Target, a C-type lysozyme inhibitor domain-containing protein from Rhodoplanes elegans: MYITASAIVISLVVAAGAQEGQRLSCTGAMIEPTALAKTPQTIQVTVKSGNVSVDAGGKTTDARVVSNNTIQLKFEAGDLVGEYFHYTGQLFIIYPSGHLAQMTCSKK

Starting binder, a nanobody (VHH) of 116 residues: QVQLQESGGGLVQAGGSLRLSCAASGNISNIGAYGWYRQAPGKEREFVAGILNSLTVYADSVKGRFTISRDNAKNTVYLQMNSLKPEDTAVYYCAAHDFKEAVLYWGQGTQVTVSS

Predicted complex (target, then binder):
């Protein structure tokens, strides 16, 4: 017989990170670190079946969830990596080009 | 407010290995990402590898050969460079991104020279 963390699960489910179907509408900037240039960017992030779908500029990238907990959602897609912080609503993505997306997201 | 000091550069033969270190000091509590960049003579500085807390990302030209890692206890970021090629010859720079101030700090660079 398992002792489920059902009472702890109520606490952990409330704080268990991003839920299936969660959508994040994110706005912010793409930052080129070797220059002072910031380019406005909008990104949509959807949590689905242990993955996230990152939609930027009409292109969709599916990323694998590395960690999904009460503090952050971490994901990676081949050569990019990203982290969303639940408390601040901030999203960060590092691309293999060296660009950094720094975003603020709202839940939808 | 953040100082970055690279070390570990030098002369190495093609196919060899080097490990670069970047020690971070100062007001580093809001540094959430570190990166390695390189600049060959006559070229623009280019991205090599990045680490976002524990997640790593690499430029295509170094993927499979280079590994970025960090030791949080020592506030040090490493770049392990294997299977080095003459094309890897450059000054290598460490960078740190402060997420609160949204600024980037740079080290002074360390020379890596790969002879054929």
């Amino acid at each position: 017989m398992y002792i489920t963390a059902s009472a702890i699960v109520i606490s952990l489910v409330v704080a268990a990170g991003a839920q299936e179907g969660q959508r994040l509408s994110c706005t912010g900037a793409m930052i080129e670190p070797t220059a002072l240039a910031k380019t406005p960017q909008t990104i949509q992030v959807t949590v689905k079946s242990g993955n996230v779908s990152v939609d930027a500029g009409g292109k969709t990238t599916d990323a694998r969830v590395v960690s999904n907990n009460t503090i952050q959602l971490k994901f990676e897609a081949g050569d990019l990596v990203g982290e969303y912080f639940h408390y601040t609503g901030q999203l960060f993505i590092i691309y293999p080009s060296g660009h950094l997306a720094q975003m603020t997201c709202s839940k939808k | 407010q953040v100082q970055l000091q690279e070390s570990g550069g030098g002369l190495v033969q093609a196919g060899g290995s080097l490990r670069l270190s970047c020690a971070a000091s100062g007001n580093i509590s809001n540094i959430g990402a570190y990166g390695w960049y390189r600049q060959a003579p006559g070229k623009e500085r280019e991205f090599v590898a990045g680490i976002l807390n524990s997640l790593t990302v690499y430029a295509d030209s170094v993927k499979g050969r280079f590994t970025i890692s960090r030791d949080n206890a020592k506030n040090t970021v490493y770049l392990q460079m294997n299977s080095l090629k003459p094309e890897d010859t450059a000054v290598y720079y460490c960078a740190a991104h402060d997420f609160k101030e949204a600024v980037l700090y740079w080290g002074q660079g360390t020379q890596v020279t790969v002879s054929s």

Residues are numbered sequentially along each chain as shown, not by an antibody scheme. Nobody measured binding here: every structure and every effect described below was computed by a structure prediction model.

The site on the target is mostly strand surface with a nonpolar centre, built from Val81, Phe92 and Ile94, and a charged fringe that includes Lys74 and Glu83. Pro33, Thr34 and the Pro96 to Gly98 stretch lie in loops beside it.

In the starting model, the binder's CDR2 covered the centre. Leu52, Leu55 and Val57 supplied nonpolar side chains, while Asn53 hydrogen-bonded to the target's Glu83 and Ser54 to its Lys74. From CDR3, His97 packed against Leu100, Phe99 against Phe92 and Leu104 against Pro33. Framework residues Tyr37, Arg45, Phe47 and Trp106 met the target's loops.

## Mutant 1: Leu52 to Ser

Leu52, in the binder's CDR2, packed against the target's Val81, Gly82, Glu83, Phe92 and Ile94. The replacement put a short, polar side chain there. It was predicted to weaken binding greatly, and the working design stayed as it was. The model could not settle on a placement for the mutant, so its contacts can't be read. A likely reason is the loss of nonpolar bulk facing Phe92 and Ile94.

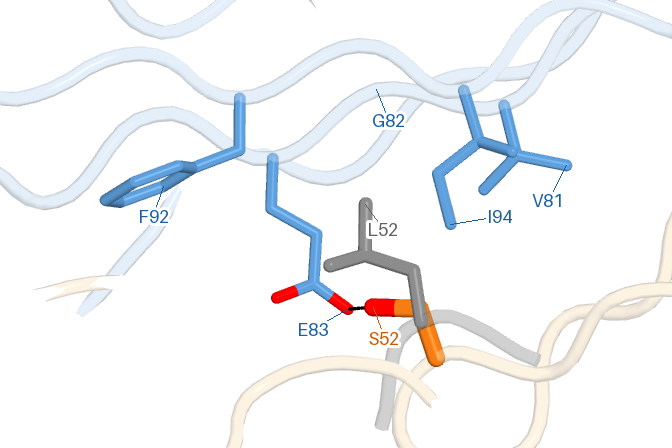
Leu52 to Ser, with the old side chain in gray, the new one in orange and the target's Val81, Gly82, Glu83, Phe92 and Ile94 in blue. Here and below, any dashes link polar atoms that lie close in one sampled model; the text follows the consensus of the predictions, so the two can differ.

## Mutant 2: Leu52 to Phe

The same leucine was next exchanged for a larger, aromatic residue that kept the nonpolar character. The modelled interaction again became much weaker, and Leu52 was retained. No dependable placement emerged here either. Since Phe is as greasy as Leu, its size or shape is the likelier problem.

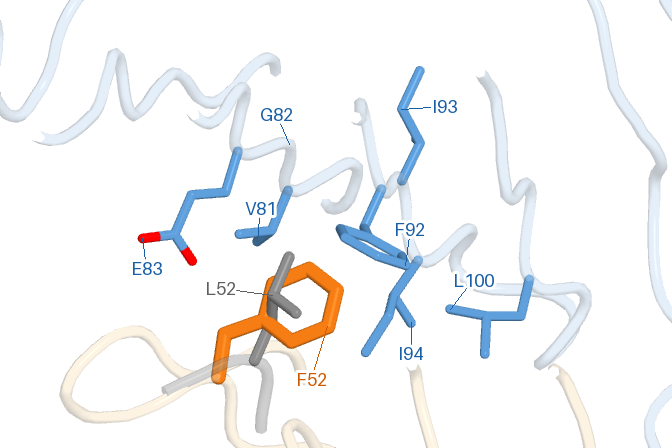
Leu52 to Phe beside the target's Val81, Gly82, Glu83, Phe92 and Ile94.

## Mutant 3: Val57 to Ser

Val57, toward the end of CDR2, packed against the target's Val81, Ile94 and Pro96. Ser is of similar size but polar. This replacement was predicted to diminish binding by a large margin, so Val57 stayed. The predicted complex was too uncertain to show what Ser57 touched. A polar group probably suits these nonpolar neighbours poorly.

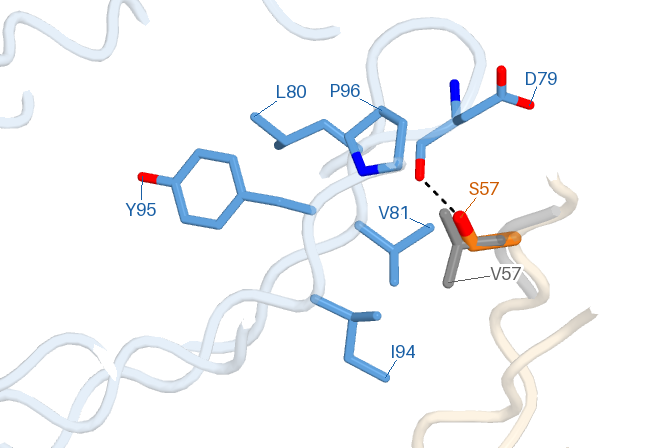
Val57 to Ser beside the target's Val81, Ile94, Tyr95 and Pro96.

## Mutant 4: Leu55 to Lys

Leu55, also in CDR2, packed against the target's Val66, Lys74 and Val81. The replacement introduced a long side chain with a positive charge. Binding was predicted to weaken greatly, and the change was dropped. The model gave no trustworthy pose. Placing a positive charge near the target's own Lys74 is a plausible cause, along with the loss of a nonpolar group.

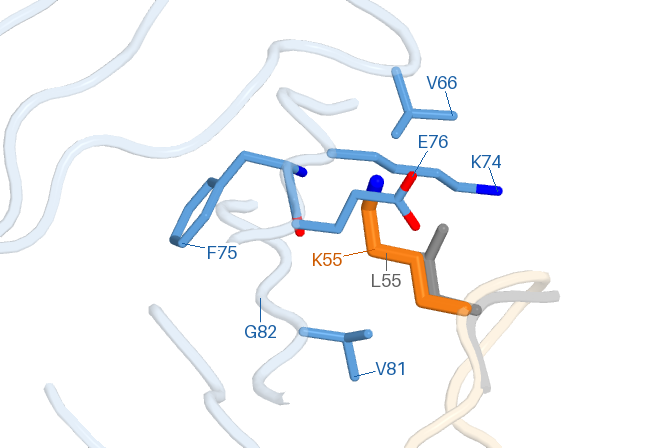
Leu55 to Lys, laid onto the earlier design's pose, near the target's Val66, Lys74 and Val81.

## Mutant 5: Phe99 to Leu

Phe99, in CDR3, packed against the target's Phe92, and its backbone hydrogen-bonded to Gln102. Leu kept the side chain nonpolar but removed the ring. The mutant was predicted to bind less well, a plain loss, and Phe99 was kept. Both listed contacts survived, so they don't explain the drop; weaker packing without an aromatic ring against Phe92 is one possibility.

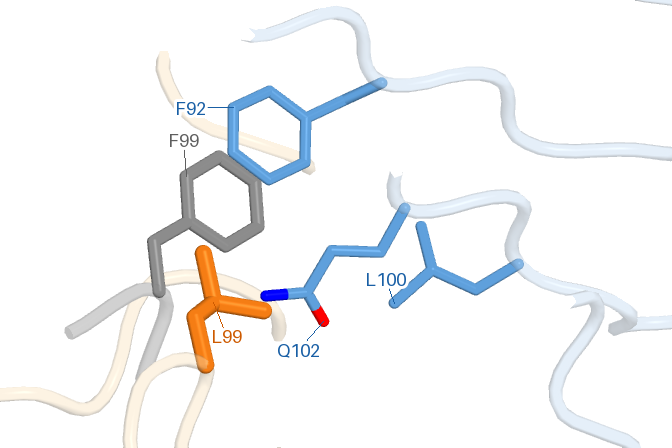
Phe99 to Leu beside the target's Phe92, Leu100 and Gln102.

## Mutant 6: His97 to Tyr

His97, in CDR3, packed against the target's Leu100. Tyr offered a larger aromatic side chain that still carried a polar group. This replacement was predicted to strengthen binding plainly, and Tyr97 joined the working design. It packed against Ile31, Leu100 and Gln102 and hydrogen-bonded to Gln102. Elsewhere, the side chain of the binder's Tyr37 gained a hydrogen bond to the backbone of the target's Gly98. The wider reach of Tyr97 probably helped.

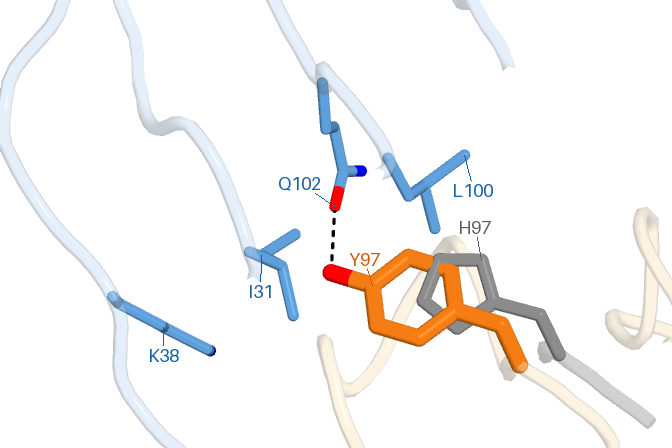
His97 to Tyr beside the target's Ile31, Lys38, Leu100 and Gln102.

## Mutant 7: Val57 to Tyr

Val57, still packed against the target's Val81, Ile94 and Pro96, was now exchanged for a much larger aromatic residue. The modelled interaction grew far weaker, and Val57 remained. The model did not commit to a binding pose. With Ser57 also unfavourable, the position seems to need a side chain that is both nonpolar and moderate in size.

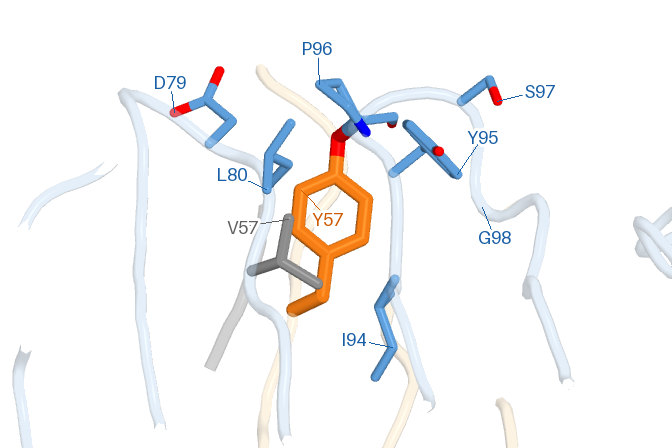
Val57 to Tyr beside the target's Ile94, Tyr95, Pro96 and Ser97.

## Mutant 8: Leu55 to Trp

Leu55 had kept its packing against the target's Val66, Lys74 and Val81. Trp removed the charge problem posed by Lys but brought far more bulk. Binding was predicted to diminish greatly, leaving the working design unchanged. Once more, the contacts could not be read with any confidence. Trp may simply be too large here.

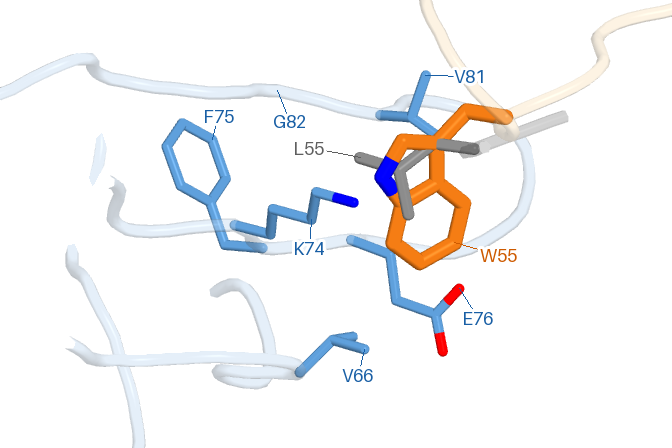
Leu55 to Trp beside the target's Val66, Lys74, Val81 and Gly82.

## Mutant 9: Tyr97 to Gly

Tyr97, the CDR3 residue carried forward earlier, packed against the target's Ile31, Leu100 and Gln102 and hydrogen-bonded to Gln102. Gly removed the entire side chain. It was predicted to weaken binding greatly, and Tyr97 stayed. Gly97 held no lasting contact with the target. The binder's Tyr37 and Arg45 also lost their packing against Thr34, and Leu104 lost Pro33. The loss of both nonpolar surface and a hydrogen bond fits the result.

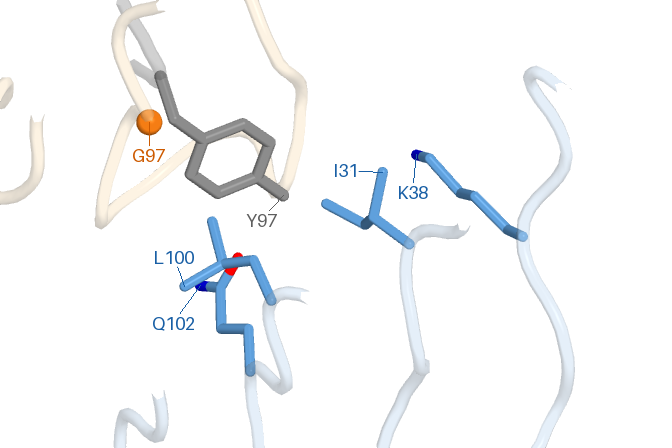
Tyr97 to Gly beside the target's Ile31, Lys38, Leu100 and Gln102.

## Mutant 10: Gly32 to Ile

Gly32, in CDR1, made no steady contact with the target. The replacement gave it a branched, nonpolar side chain. The mutant was predicted to bind plainly better, and Ile32 was carried forward. It packed against the target's Phe85 and Phe92, probably adding nonpolar contact where Gly had none to offer.

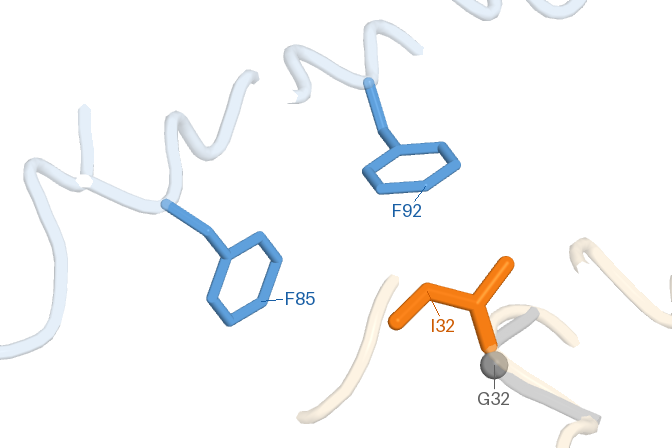
Gly32 to Ile beside the target's Phe85 and Phe92.

## Mutant 11: Ala102 to Phe

The binder's Ala102, in CDR3, used its backbone to hydrogen-bond to the target's Lys38. Phe added a large aromatic side chain. Predicted binding was essentially unchanged, and Ala102 was kept. The backbone bond persisted, and the new ring packed against the target's Gln102. That extra contact with a polar residue apparently brought little.

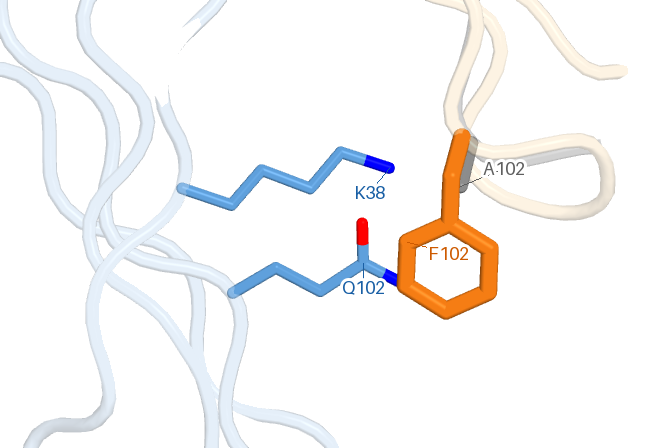
Ala102 to Phe beside the target's Lys38 and Gln102.

## Mutant 12: Tyr58 to Phe

Tyr58, in CDR2, only grazed the target's Pro96. Phe kept the ring and removed the hydroxyl. The modelled interaction held level, so Tyr58 stayed. Phe58 made the same marginal contact, which suggests that the hydroxyl had no important role at the interface.

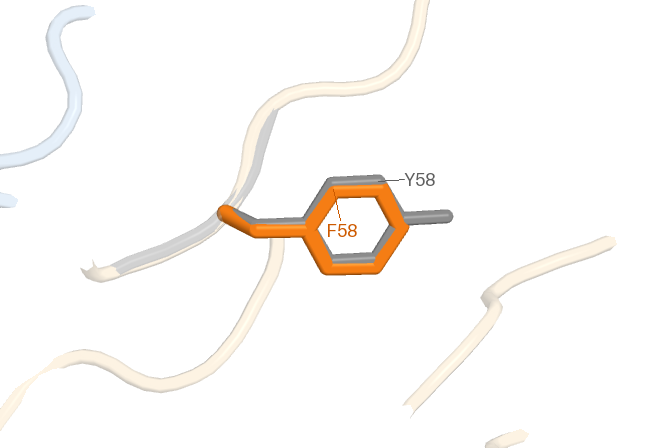
Tyr58 to Phe, with no target residue close enough to be drawn.

## Mutant 13: Ala33 to Val

Ala33, in CDR1, lay at the edge of contact with the target's Ile94. Val made the side chain larger while keeping it nonpolar. No real change in binding was predicted, and Ala33 was retained. Val33 did pack against Ile94, but the binder's Leu52 lost its packing against Val81. The gain and the loss may have offset each other.

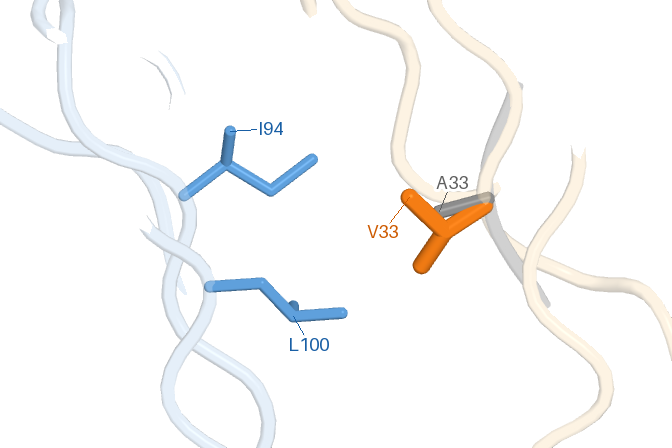
Ala33 to Val beside the target's Ile94 and Leu100.

## Mutant 14: Leu104 to Tyr

Leu104, in CDR3, packed against the target's Pro33. Tyr was larger and aromatic, with a polar hydroxyl. The mutant was predicted to bind about as well as the working design, which kept Leu104. Tyr104 touched both Ile31 and Pro33, and the binder's Trp106 gained packing against Thr34. The contacts don't show why these additions failed to help.

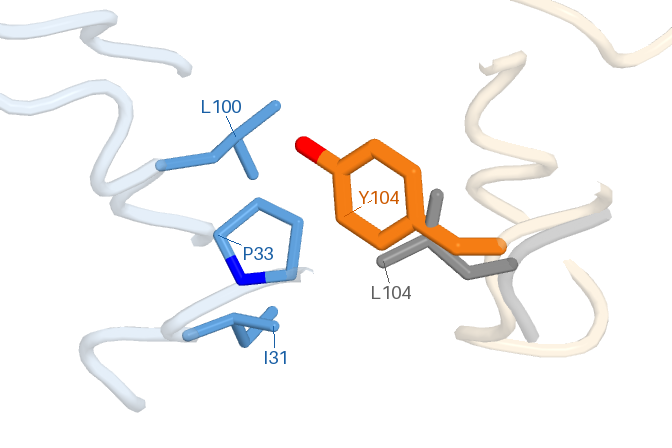
Leu104 to Tyr beside the target's Ile31, Pro33 and Leu100.

## Mutant 15: Leu52 to Phe

This replacement returned with Tyr97 and Ile32 now in place. Leu52 still packed against the target's Val81, Gly82, Glu83, Phe92 and Ile94. Binding was again predicted to weaken greatly, and Leu52 stayed. This time the contacts were readable: Phe52 met Glu83, Phe85, Phe92 and Ile94, but not Val81 or Gly82. Nearby, Ile32 lost Phe85, Leu55 lost Val66 and Val57 lost Val81. The larger ring probably displaced its neighbours.

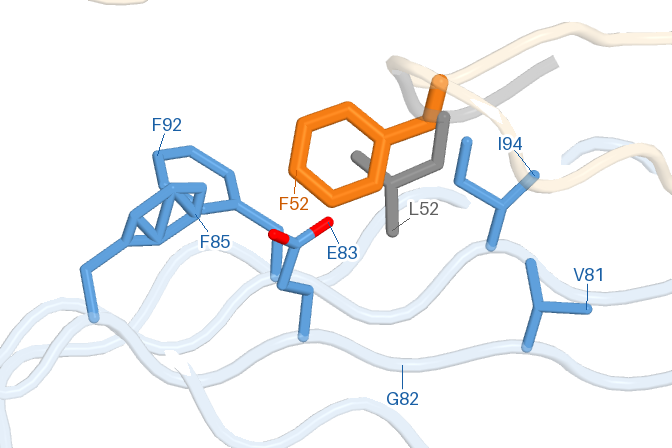
Leu52 to Phe in the later working design, beside the target's Val81, Gly82, Glu83, Phe85, Phe92 and Ile94.

## Mutant 16: Val57 to Ile

Val57 packed against the target's Val81, Ile94 and Pro96. Ile was slightly larger and equally nonpolar. Binding was predicted to strengthen plainly, and Ile57 entered the working design. It packed against Leu80, Val81, Ile94, Tyr95 and Pro96. Leu55 gained Gly82, although Leu52 lost Val81. A modest increase in nonpolar contact is the likely benefit.

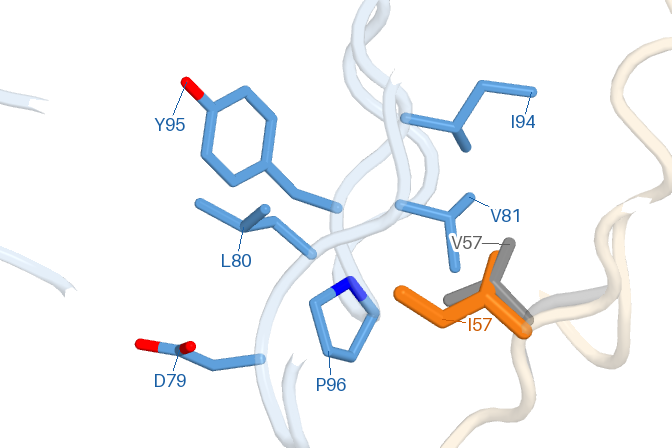
Val57 to Ile beside the target's Leu80, Val81, Ile94, Tyr95 and Pro96.

## Mutant 17: Leu55 to Glu

Leu55 now packed against the target's Val66, Lys74, Val81 and Gly82. Glu brought a negative charge. The modelled interaction became plainly weaker, and Leu55 was kept. Glu55 still packed against Lys74 and Val81 but sat close to the like-charged Glu83. Leu52 gained packing against Val81 and Glu83, and Asn53 against Glu83. That repulsion, with the loss of nonpolar contact, may have outweighed any attraction to Lys74.

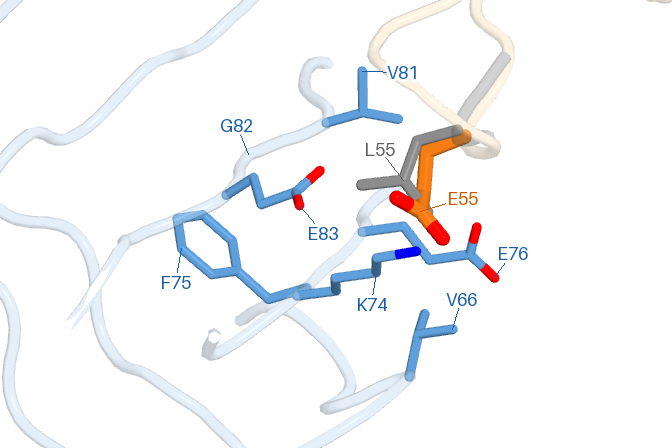
Leu55 to Glu beside the target's Val66, Lys74, Val81, Gly82 and Glu83.

## Mutant 18: Ala59 to Tyr

Ala59, just after Tyr58 in CDR2, had only a faint contact with the target's Pro96. Tyr was far larger and aromatic. Predicted binding stayed about the same, and Ala59 was retained. Tyr59 came no closer to a firm contact, though Leu52 gained packing against Glu83. The position appears to lie too far out for its side chain to matter much.

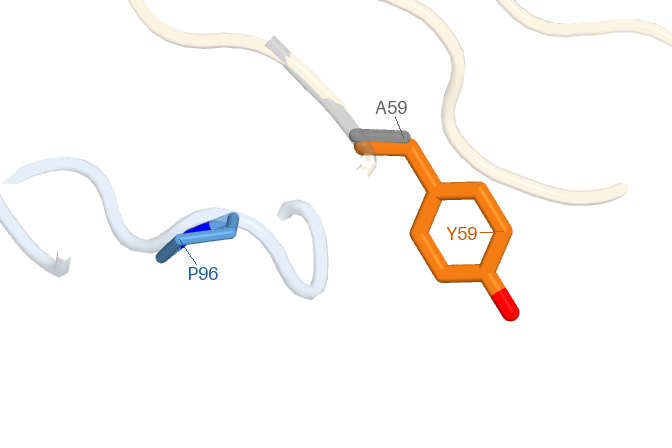
Ala59 to Tyr beside the target's Pro96.

## Mutant 19: Ile32 to Val

Ile32, in CDR1, packed against the target's Phe85 and Phe92. Val was slightly smaller but also branched and nonpolar. The mutant was predicted to match the working design, which kept Ile32. Val32 held Phe92 and lost Phe85, while Leu52 gained Val81 and Glu83. Those gains may have made up for the loss.

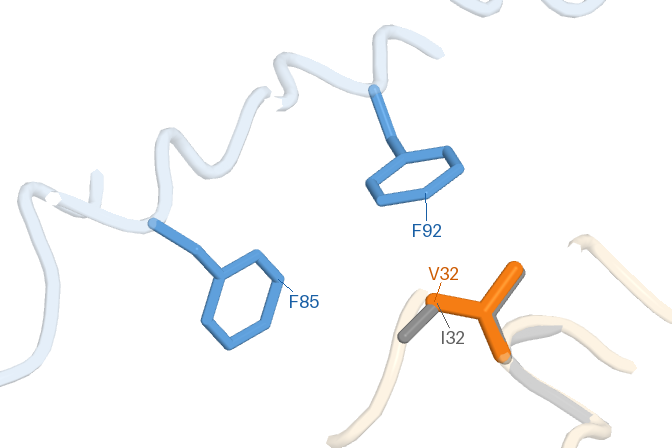
Ile32 to Val beside the target's Phe85 and Phe92.

## The final design

The best design carried Ile32, Ile57 and Tyr97, and was predicted to bind far more strongly than the starting nanobody: QVQLQESGGGLVQAGGSLRLSCAASGNISNIIAYGWYRQAPGKEREFVAGILNSLTIYADSVKGRFTISRDNAKNTVYLQMNSLKPEDTAVYYCAAYDFKEAVLYWGQGTQVTVSS

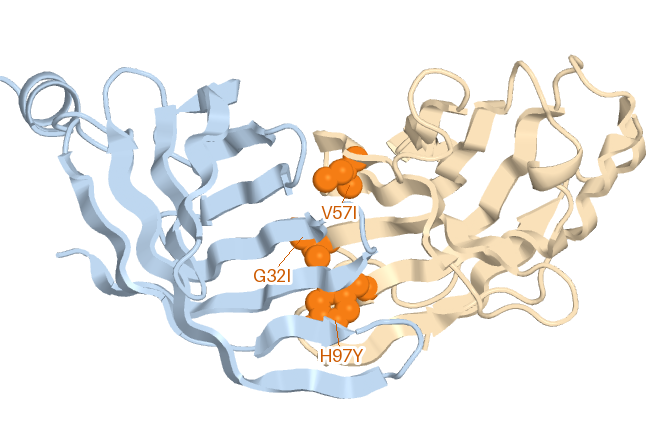
The whole final complex, with the target in pale blue, the binder in pale orange and the side chains that differ from the start as orange spheres.

## What this target wants from a binder

The predictions favor a nonpolar CDR2 of carefully limited size over the target's central patch. Position 52 favors Leu: Ser and Phe both fared far worse, and Phe did so in two backgrounds. Position 55 also favors Leu, since Lys, Trp and Glu all lost ground; charge and great bulk are best avoided there. At position 57, Ile was better than Val, while Ser and Tyr were much worse, which points to a branched, nonpolar side chain.

In CDR3, position 97 favors Tyr, which can pack against Leu100 and hydrogen-bond to Gln102; His was weaker and Gly much weaker. Position 99 favors Phe over Leu, though the contacts don't show why. In CDR1, a branched nonpolar residue at position 32 is favored over Gly, with Ile and Val about equal.

Positions 33, 58, 59, 102 and 104 tolerated the single replacement tried at each, with no predicted gain. New contacts alone were therefore a poor guide to improvement. Asn53, Ser54 and the framework residues at the interface were never varied, so their modelled contacts are a reason to preserve them, not proof that they are the best choices.